The binder covers a patch of beta strands and adjoining loops on a dirigent protein from rice (Oryza). This surface mixes aromatic side chains with polar and charged ones, and the starting design, a minibinder of 66 residues, meets it with two helices and nearby loops.

Target sequence: MASYYEITSRGALIKGREFNFSNLYLYHIYNSSEPNQQQIIDNVSSTAMGGLTVNNWTVYDGVASDATLVARGQGLHTYAGNWHCSFTLVFEDERFNGSTLEVKGIFEETHDWAIVGGTGEFAMASGVIKKTVYERTPEGTIIELTIRGFCPDF

Starting design: SLTIKLSDLKDPKDDFSMDMELPRVASKFRRANGGKPPTEEQQQQVVQLQKELEQRIKDAKAAEAQ

Predicted starting complex, target first:
Amino acid sequence: MASYYEITSRGALIKGREFNFSNLYLYHIYNSSEPNQQQIIDNVSSTAMGGLTVNNWTVYDGVASDATLVARGQGLHTYAGNWHCSFTLVFEDERFNGSTLEVKGIFEETHDWAIVGGTGEFAMASGVIKKTVYERTPEGTIIELTIRGFCPDF
Amino acid sequence: SLTIKLSDLKDPKDDFSMDMELPRVASKFRRANGGKPPTEEQQQQVVQLQKELEQRIKDAKAAEAQ
């Protein structure tokens, strides 16, 4: 048995708003004349670490040509044994324009991304972003996002 | 033109890891082109590497299931 942890369940009510997004599609475009991400530092070969990529991902409410841009994922991801992502999801849709979610996590199929904060309508947000490969294209990958989060009152 | 070999890439563990390795190839082409985008031929090389990596992931998952 491990001796370095203990988990205790606690019941509490925290007043606030739950928010849920589904049917969002993140475009990961790197094999194009107009990519939405770019690696600016390569891995150091002796440690296989330190690669750094700047992302300005686009998130739409569908995959059709007339889909609406909902948000951009702007930030960084770097290799440190896995791909660590740290970015801001900046909303540009009519409803949430200017509000942000702050996202961190690793870019692997078995791991979700955490919402670790927010601004505007998402102030003090926490939550989870689930991601699934929707379609792989010659230009990159379309990733479907499901977001479940919570903003407490204060 | 510059050619990137599959042996120059780290094998990804899954689809998301591949999305990190393939952009490295596209960035290397851009650097080799003096900052200009990858050529059509270079973009086709990325697609071919993607297909090869996808097959390796599929084969690895099938081997684990047995």
């Amino acid at each position: 048995m491990a001796s370095y942890y203990e988990i205790t369940s606690r019941g509490a009510l925290i007043k606030g708003r739950e928010f849920n997004f589904s049917n969002l599609y993140l475009y990961h475009i790197y094999n194009s004349s107009e990519p939405n991400q770019q690696q600016i530092i390569d891995n150091v070969s002796s440690t296989a670490m330190g690669g750094l990529t700047v992302n300005n991902w686009t998130v739409y409410d569908g995959v059709a040509s007339d889909a609406t841009l909902v948000a951009r994922g702007q930030g960084l991801h770097t290799y440190a044994g896995n791909w660590h992502c740290s970015f801001t999801l900046v909303f540009e849709d009519e409803r949430f324009n200017g509000s942000t979610l702050e996202v961190k996590g690793i870019f692997e199929e078995t791991h979700d991304w955490a919402i670790v904060g927010g601004t505007g309508e998402f102030a003090m947000a926490s939550g989870v972003i689930k991601k699934t490969v929707y379609e792989r294209t010659p230009e990159g990958t379309i990733i479907e996002l499901t977001i479940r989060g919570f903003c407490p009152d204060f | 033109s510059l050619t990137i070999k599959l042996s120059d890439l780290k094998d990804p563990k899954d689809d998301f890891s591949m999305d990190m390795e393939l952009p490295r190839v596209a960035s290397k082409f851009r650097r080799a082109n003096g900052g200009k985008p990858p050529t059509e031929e270079q973009q086709q090389q990325v697609v071919q590497l993607q297909k090869e990596l996808e097959q390796r992931i599929k084969d690895a998952k099938a081997a684990e299931a047995q």

All structures here are models, and each replacement's effect is deduced from how the predicted interface is rated, with nothing measured. Each variant is compared with the baseline, the best design up to that point.

At the outset, the binder's first helix sets F16 among target residues F107, E108, E109, K131, T132, V133 and I143, while binder M20 lies against the target's H77, W83 and F107. The second helix reaches target N31, R136 and P138.

D15P leaves the prediction essentially unchanged. At the start of the first helix, binder D15 rests against target V133 and hydrogen bonds through its backbone to target R136. Proline keeps that bond but gives up V133, and binder Q50 loses contact with R136. Proline is often tolerated in a helix's first turn, and the surviving backbone bond suggests why the aspartate side chain is dispensable.

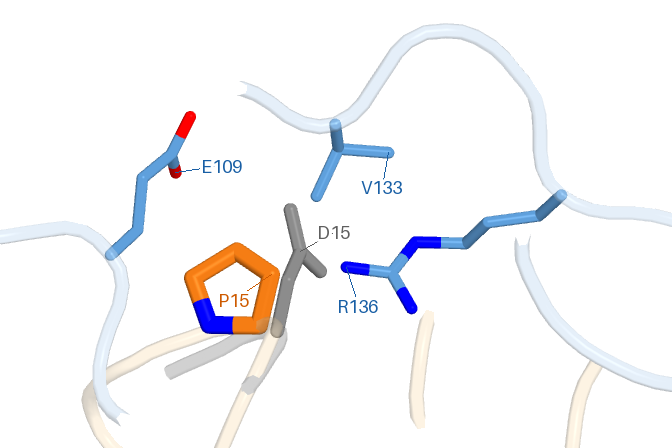
D15P near target E109, V133 and R136, with the old side chain in gray, the new one in orange and target residues in blue. Throughout, dashed lines are the polar contacts of just the one model drawn; the text goes by what most predictions agree on, which may be fewer bonds.

D19S/E21P is a poorer predicted binder. In the first helix, D19 lies against target H28 and T141, hydrogen bonds to T141 and forms a salt bridge with target R136, whereas binder E21 only grazes target W83. The variant cannot be placed reliably on the target. Serine lacks aspartate's charge and reach, and proline inside a helix removes a backbone hydrogen bond, so either replacement could be responsible.

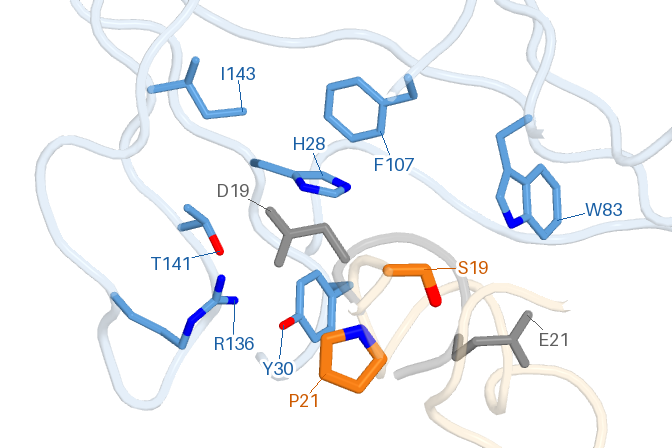
D19S/E21P laid onto the earlier design's pose, with target H28, W83, R136 and T141 among the residues drawn.

V46K/E54D comes out behind in the prediction. Both positions belong to the second helix, where V46 touches target N31 and E54 pairs with target R136. The variant's placement is uncertain, so its contacts cannot be read. Lysine puts a long, charged chain where a compact one sat, and aspartate shortens the reach toward the arginine, but this pair alone does not separate the two effects.

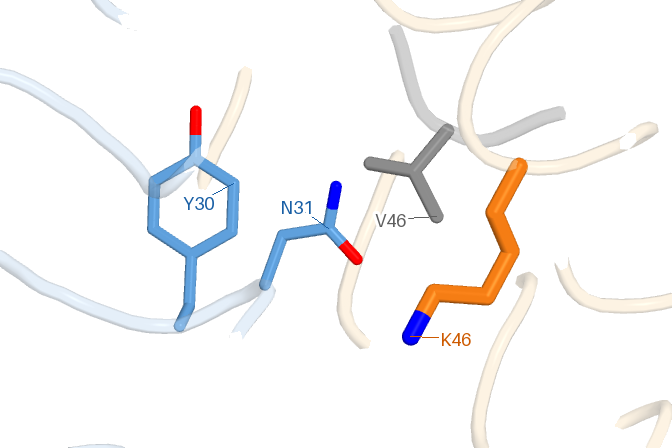
V46K beside target Y30 and N31.

L22A/P38R is expected to hurt. Binder L22, in the first helix, leans on the ring of target Y30, and P38, in the loop between the helices, brushes target S32. No dependable binding geometry emerges. Alanine would leave much of the tyrosine uncovered, while replacing the proline could loosen the loop, and either might account for the loss.

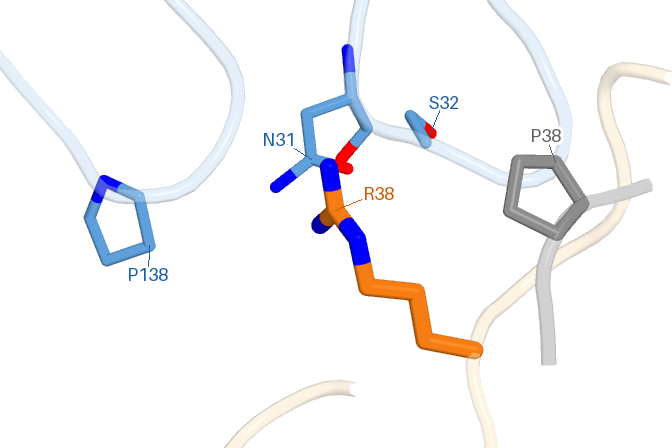
P38R laid onto the earlier design's pose, near target N31, S32 and P138.

With D14S/Q50R, the design again falls behind in the prediction. Binder D14, in the loop before the first helix, touches target E109 and hydrogen bonds to its backbone, despite their like charges. Binder Q50, in the second helix, sits against target R136. The model does not settle on an arrangement for this variant. Serine would relieve one repulsion but might lose the backbone bond, and arginine would bring a positive charge up to R136. Neither can be singled out.

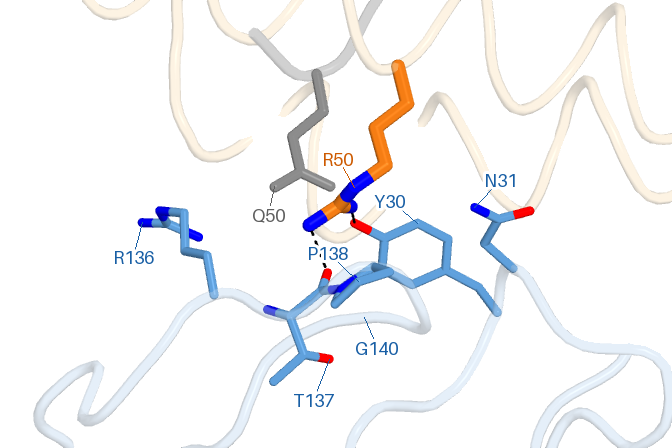
Q50R among target residues including R136, T137 and P138.

V46T makes no real difference to predicted binding. Threonine has nearly the shape of valine and touches target N31 just as valine does. Elsewhere, binder D14 comes close to the like charge of target E108. This second-helix position apparently accepts some polarity in a side chain of similar size.

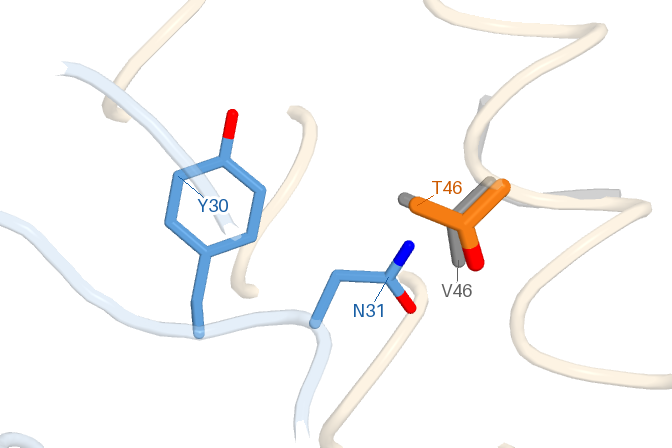
V46T next to target Y30 and N31.

L22Q gives a poorer predicted binder. The leucine that covers target Y30 gives way to a polar amide, and the resulting complex is too uncertain to interpret. This single replacement shows that position 22 matters in its own right. A nonpolar side chain probably suits the tyrosine ring better, which would also fit the result for the pair containing L22A.

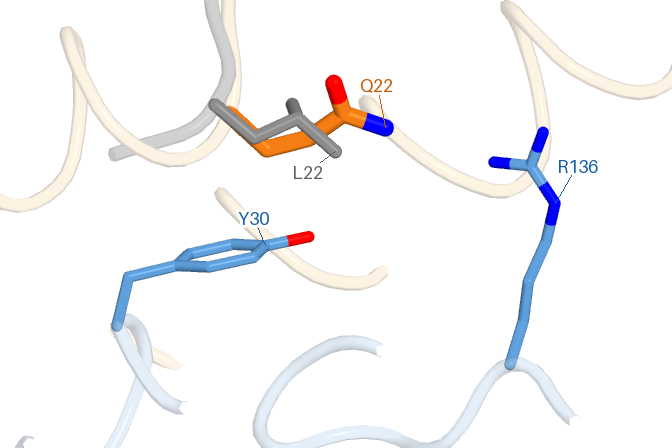
L22Q with target Y30 and R136.

E54D on its own is level with the baseline in the prediction. The shorter acid loses the salt bridge with target R136 and only skims that residue, while binder Q50 gains a hydrogen bond to the backbone of target T137. The salt bridge therefore seems expendable, or is offset by the new bond. The result also points to lysine as the likelier cause of the loss with V46K/E54D.

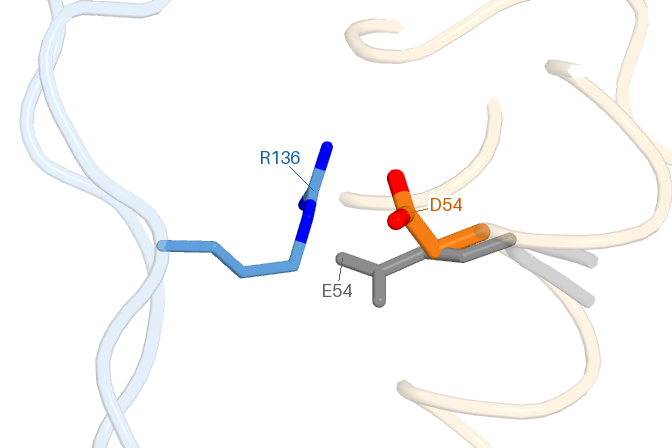
E54D and target R136.

P37V is predicted to bind about as well as the baseline. In the connecting loop, proline touches target S33, and valine keeps that contact while also reaching target P35. The wider contact brings no evident gain, perhaps because it lies at the rim of the interface.

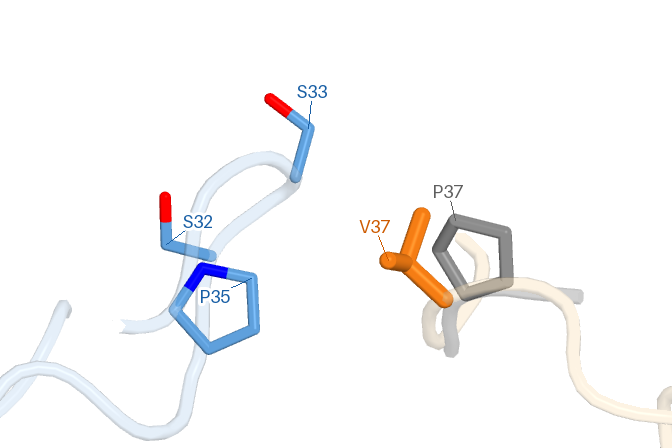
P37V facing target S32, S33 and P35.

K13T/D15Q comes out ahead in the prediction and becomes the baseline. Loop residue K13 has a salt bridge with target E108, whereas threonine makes no lasting contact with the target. Glutamine at 15 preserves both the contact with target V133 and the backbone bond to target R136. Binder Q50 gains a hydrogen bond to the backbone of target T137, and binder K10 loses its bond to target Y79. These contacts do not explain the improvement, and neither replacement can be credited alone, but the salt bridge to E108 is evidently not required.

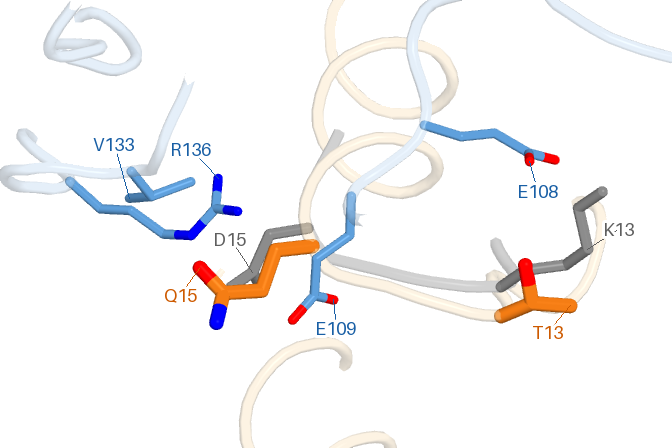
K13T/D15Q with target E108, E109, V133 and R136.

V46Y, added to this baseline, is expected to hurt. A large aromatic ring replaces the small valine that touches target N31, and the binder no longer has a well-defined position on the target. Tyrosine may be hard to accommodate as the helices sit in this design, though there are no reliable contacts to confirm that.

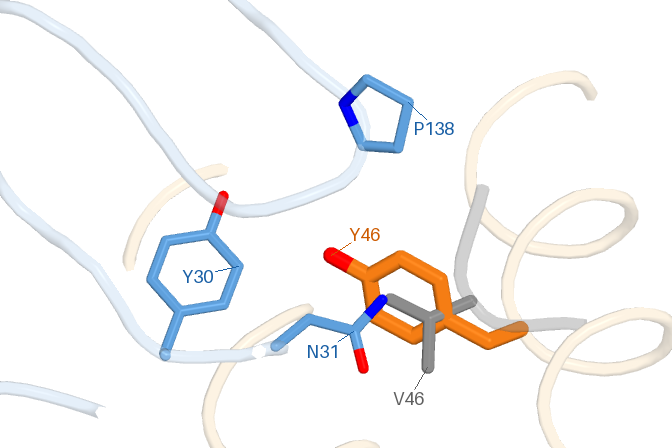
V46Y near target Y30, N31 and P138.

P23N is a far better predicted binder and is carried forward. Proline, in the middle of the first helix, touches only target Y30. Asparagine keeps that contact, extends to target Q37 and hydrogen bonds to target T53. Binder D19 also gains a hydrogen bond to Y30, and binder K10 regains its bond to target Y79 and touches target T47, while binder E54 loses contact with target R136. The large gain plausibly has two sources: an amide suits this polar part of the target, and removing proline restores a backbone NH that may let the helix seat better.

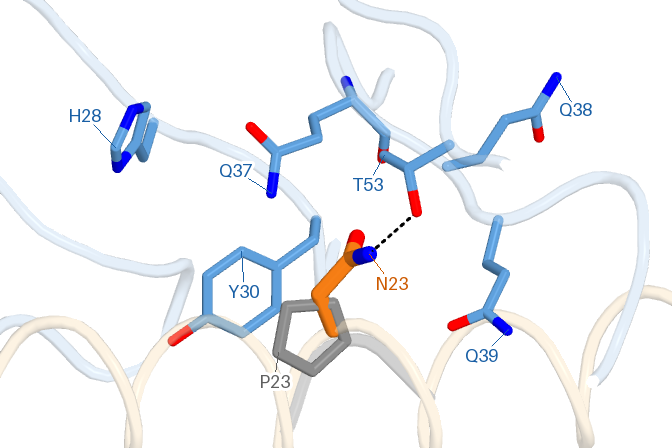
P23N among target residues including Y30, Q37 and T53.

V46Y, now made alongside N23, is expected to help and joins the baseline. Where valine reaches only target N31, tyrosine lies against both N31 and Y30. Binder D19 adds a backbone hydrogen bond to Y30 and a contact with target F107, and binder N23 gains a hydrogen bond to target Q37. In exchange, D19 loses its salt bridge with target R136, binder F16 leaves target I143, and binder K10 leaves target T47. The two backgrounds tested with V46Y differ only by P23N, so the tyrosine's value depends on that replacement. One reading is that the altered first helix lets the ring fit beside Y30.

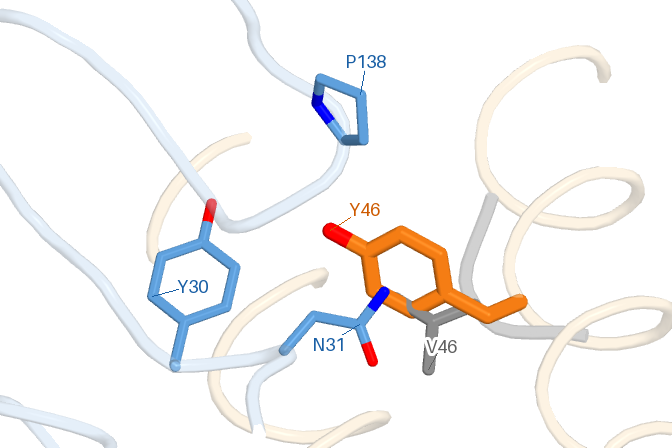
V46Y in the design carrying N23, with target Y30, N31 and P138.

F16Y neither helps nor hurts appreciably in the prediction, and phenylalanine stays. Tyrosine occupies the same first-helix site, touching target F107, E108, E109, K131, T132 and V133. Its hydroxyl allows hydrogen bonds to the backbone of K131 and V133, and binder D19 recovers its salt bridge with target R136. The new bonds may only repay the cost of taking a hydroxyl out of water, leaving the ring to do the useful work.

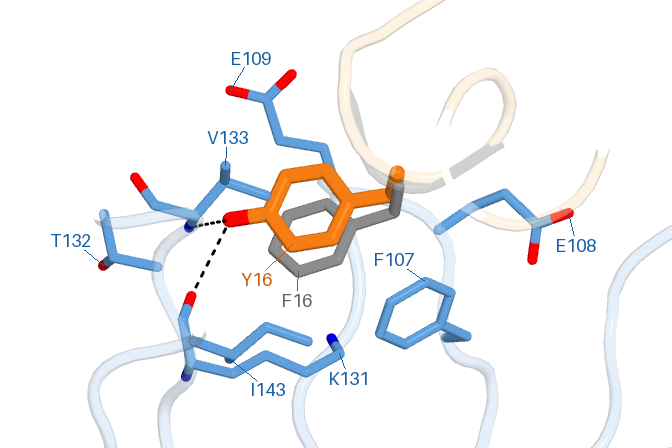
F16Y surrounded by target residues including F107, E109, K131 and V133.

D19Q is a far poorer predicted binder. In the baseline, this first-helix aspartate hydrogen bonds to target H28, Y30 and T141 and touches target F107. With glutamine, no trustworthy placement is found. A longer, neutral side chain probably cannot reproduce the close network around the carboxylate. The loss with D19S/E21P is consistent with a need for aspartate here, although that variant also carries a proline.

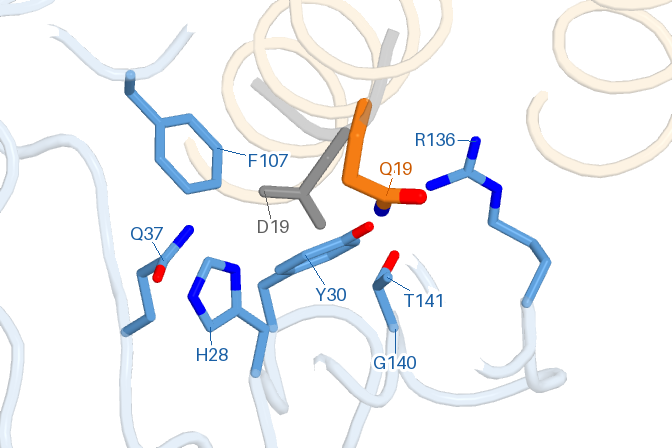
D19Q laid onto the earlier design's pose, with target H28, Y30, F107 and T141 among the residues drawn.

M18Y comes out behind in the prediction. Methionine, in the first helix, lies along target R136, and tyrosine makes only glancing contact with it. Binder D19 loses its contact with target F107. New contacts from binder D14, Q15 and F16 to target E108, E109 and I143, respectively, do not make up the difference. A flexible methionine may follow the arginine side chain more closely than a rigid ring can.

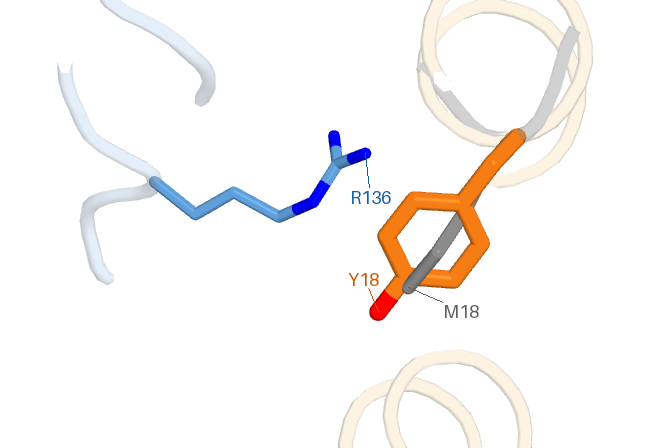
M18Y beside target R136.

The best design overall is K13T/D15Q/P23N/V46Y, a far better predicted binder than the starting design, with a confidently modelled interface.

Final design: SLTIKLSDLKDPTDQFSMDMELNRVASKFRRANGGKPPTEEQQQQYVQLQKELEQRIKDAKAAEAQ

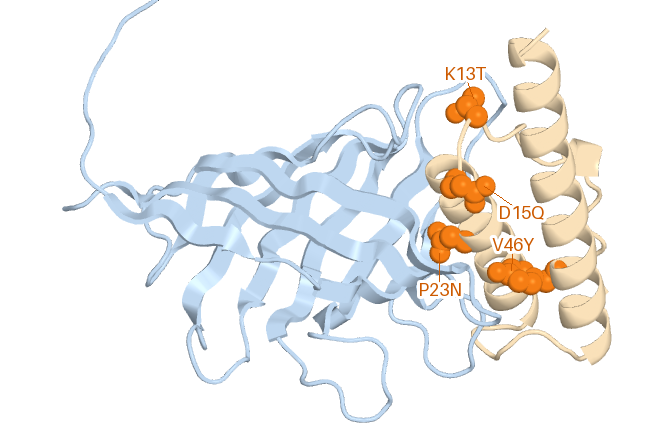
The whole final complex, with the target in pale blue, the binder in pale orange and the side chains that differ from the start as orange spheres.

For this target, the predictions favor a first helix that carries most of the interface, with several residues gathered around target Y30. They favor aspartate at binder position 19, bonding to target H28, Y30 and T141, and nonpolar leucine at 22, against Y30. Position 23 does much better with asparagine, which bonds to target Q37 and T53, than with proline. With that asparagine in place, tyrosine at 46 lets the second helix cover Y30 and N31 too. Position 16 accepts either phenylalanine or tyrosine between target F107 and V133, and methionine is preferred to tyrosine at 18, along target R136. The final model also sets binder M20 against target H77, W83 and F107, and binder R24, K28 and R31 against the negative charge of target D42, though no variant tests these positions.

The predictions argue against glutamine at 19 or 22, tyrosine at 46 while proline remains at 23, and probably lysine at 46 in that same setting. They give little weight to the salt bridges from positions 13 and 54, and show no reward for extra contact at 37 or extra hydrogen bonds at 16.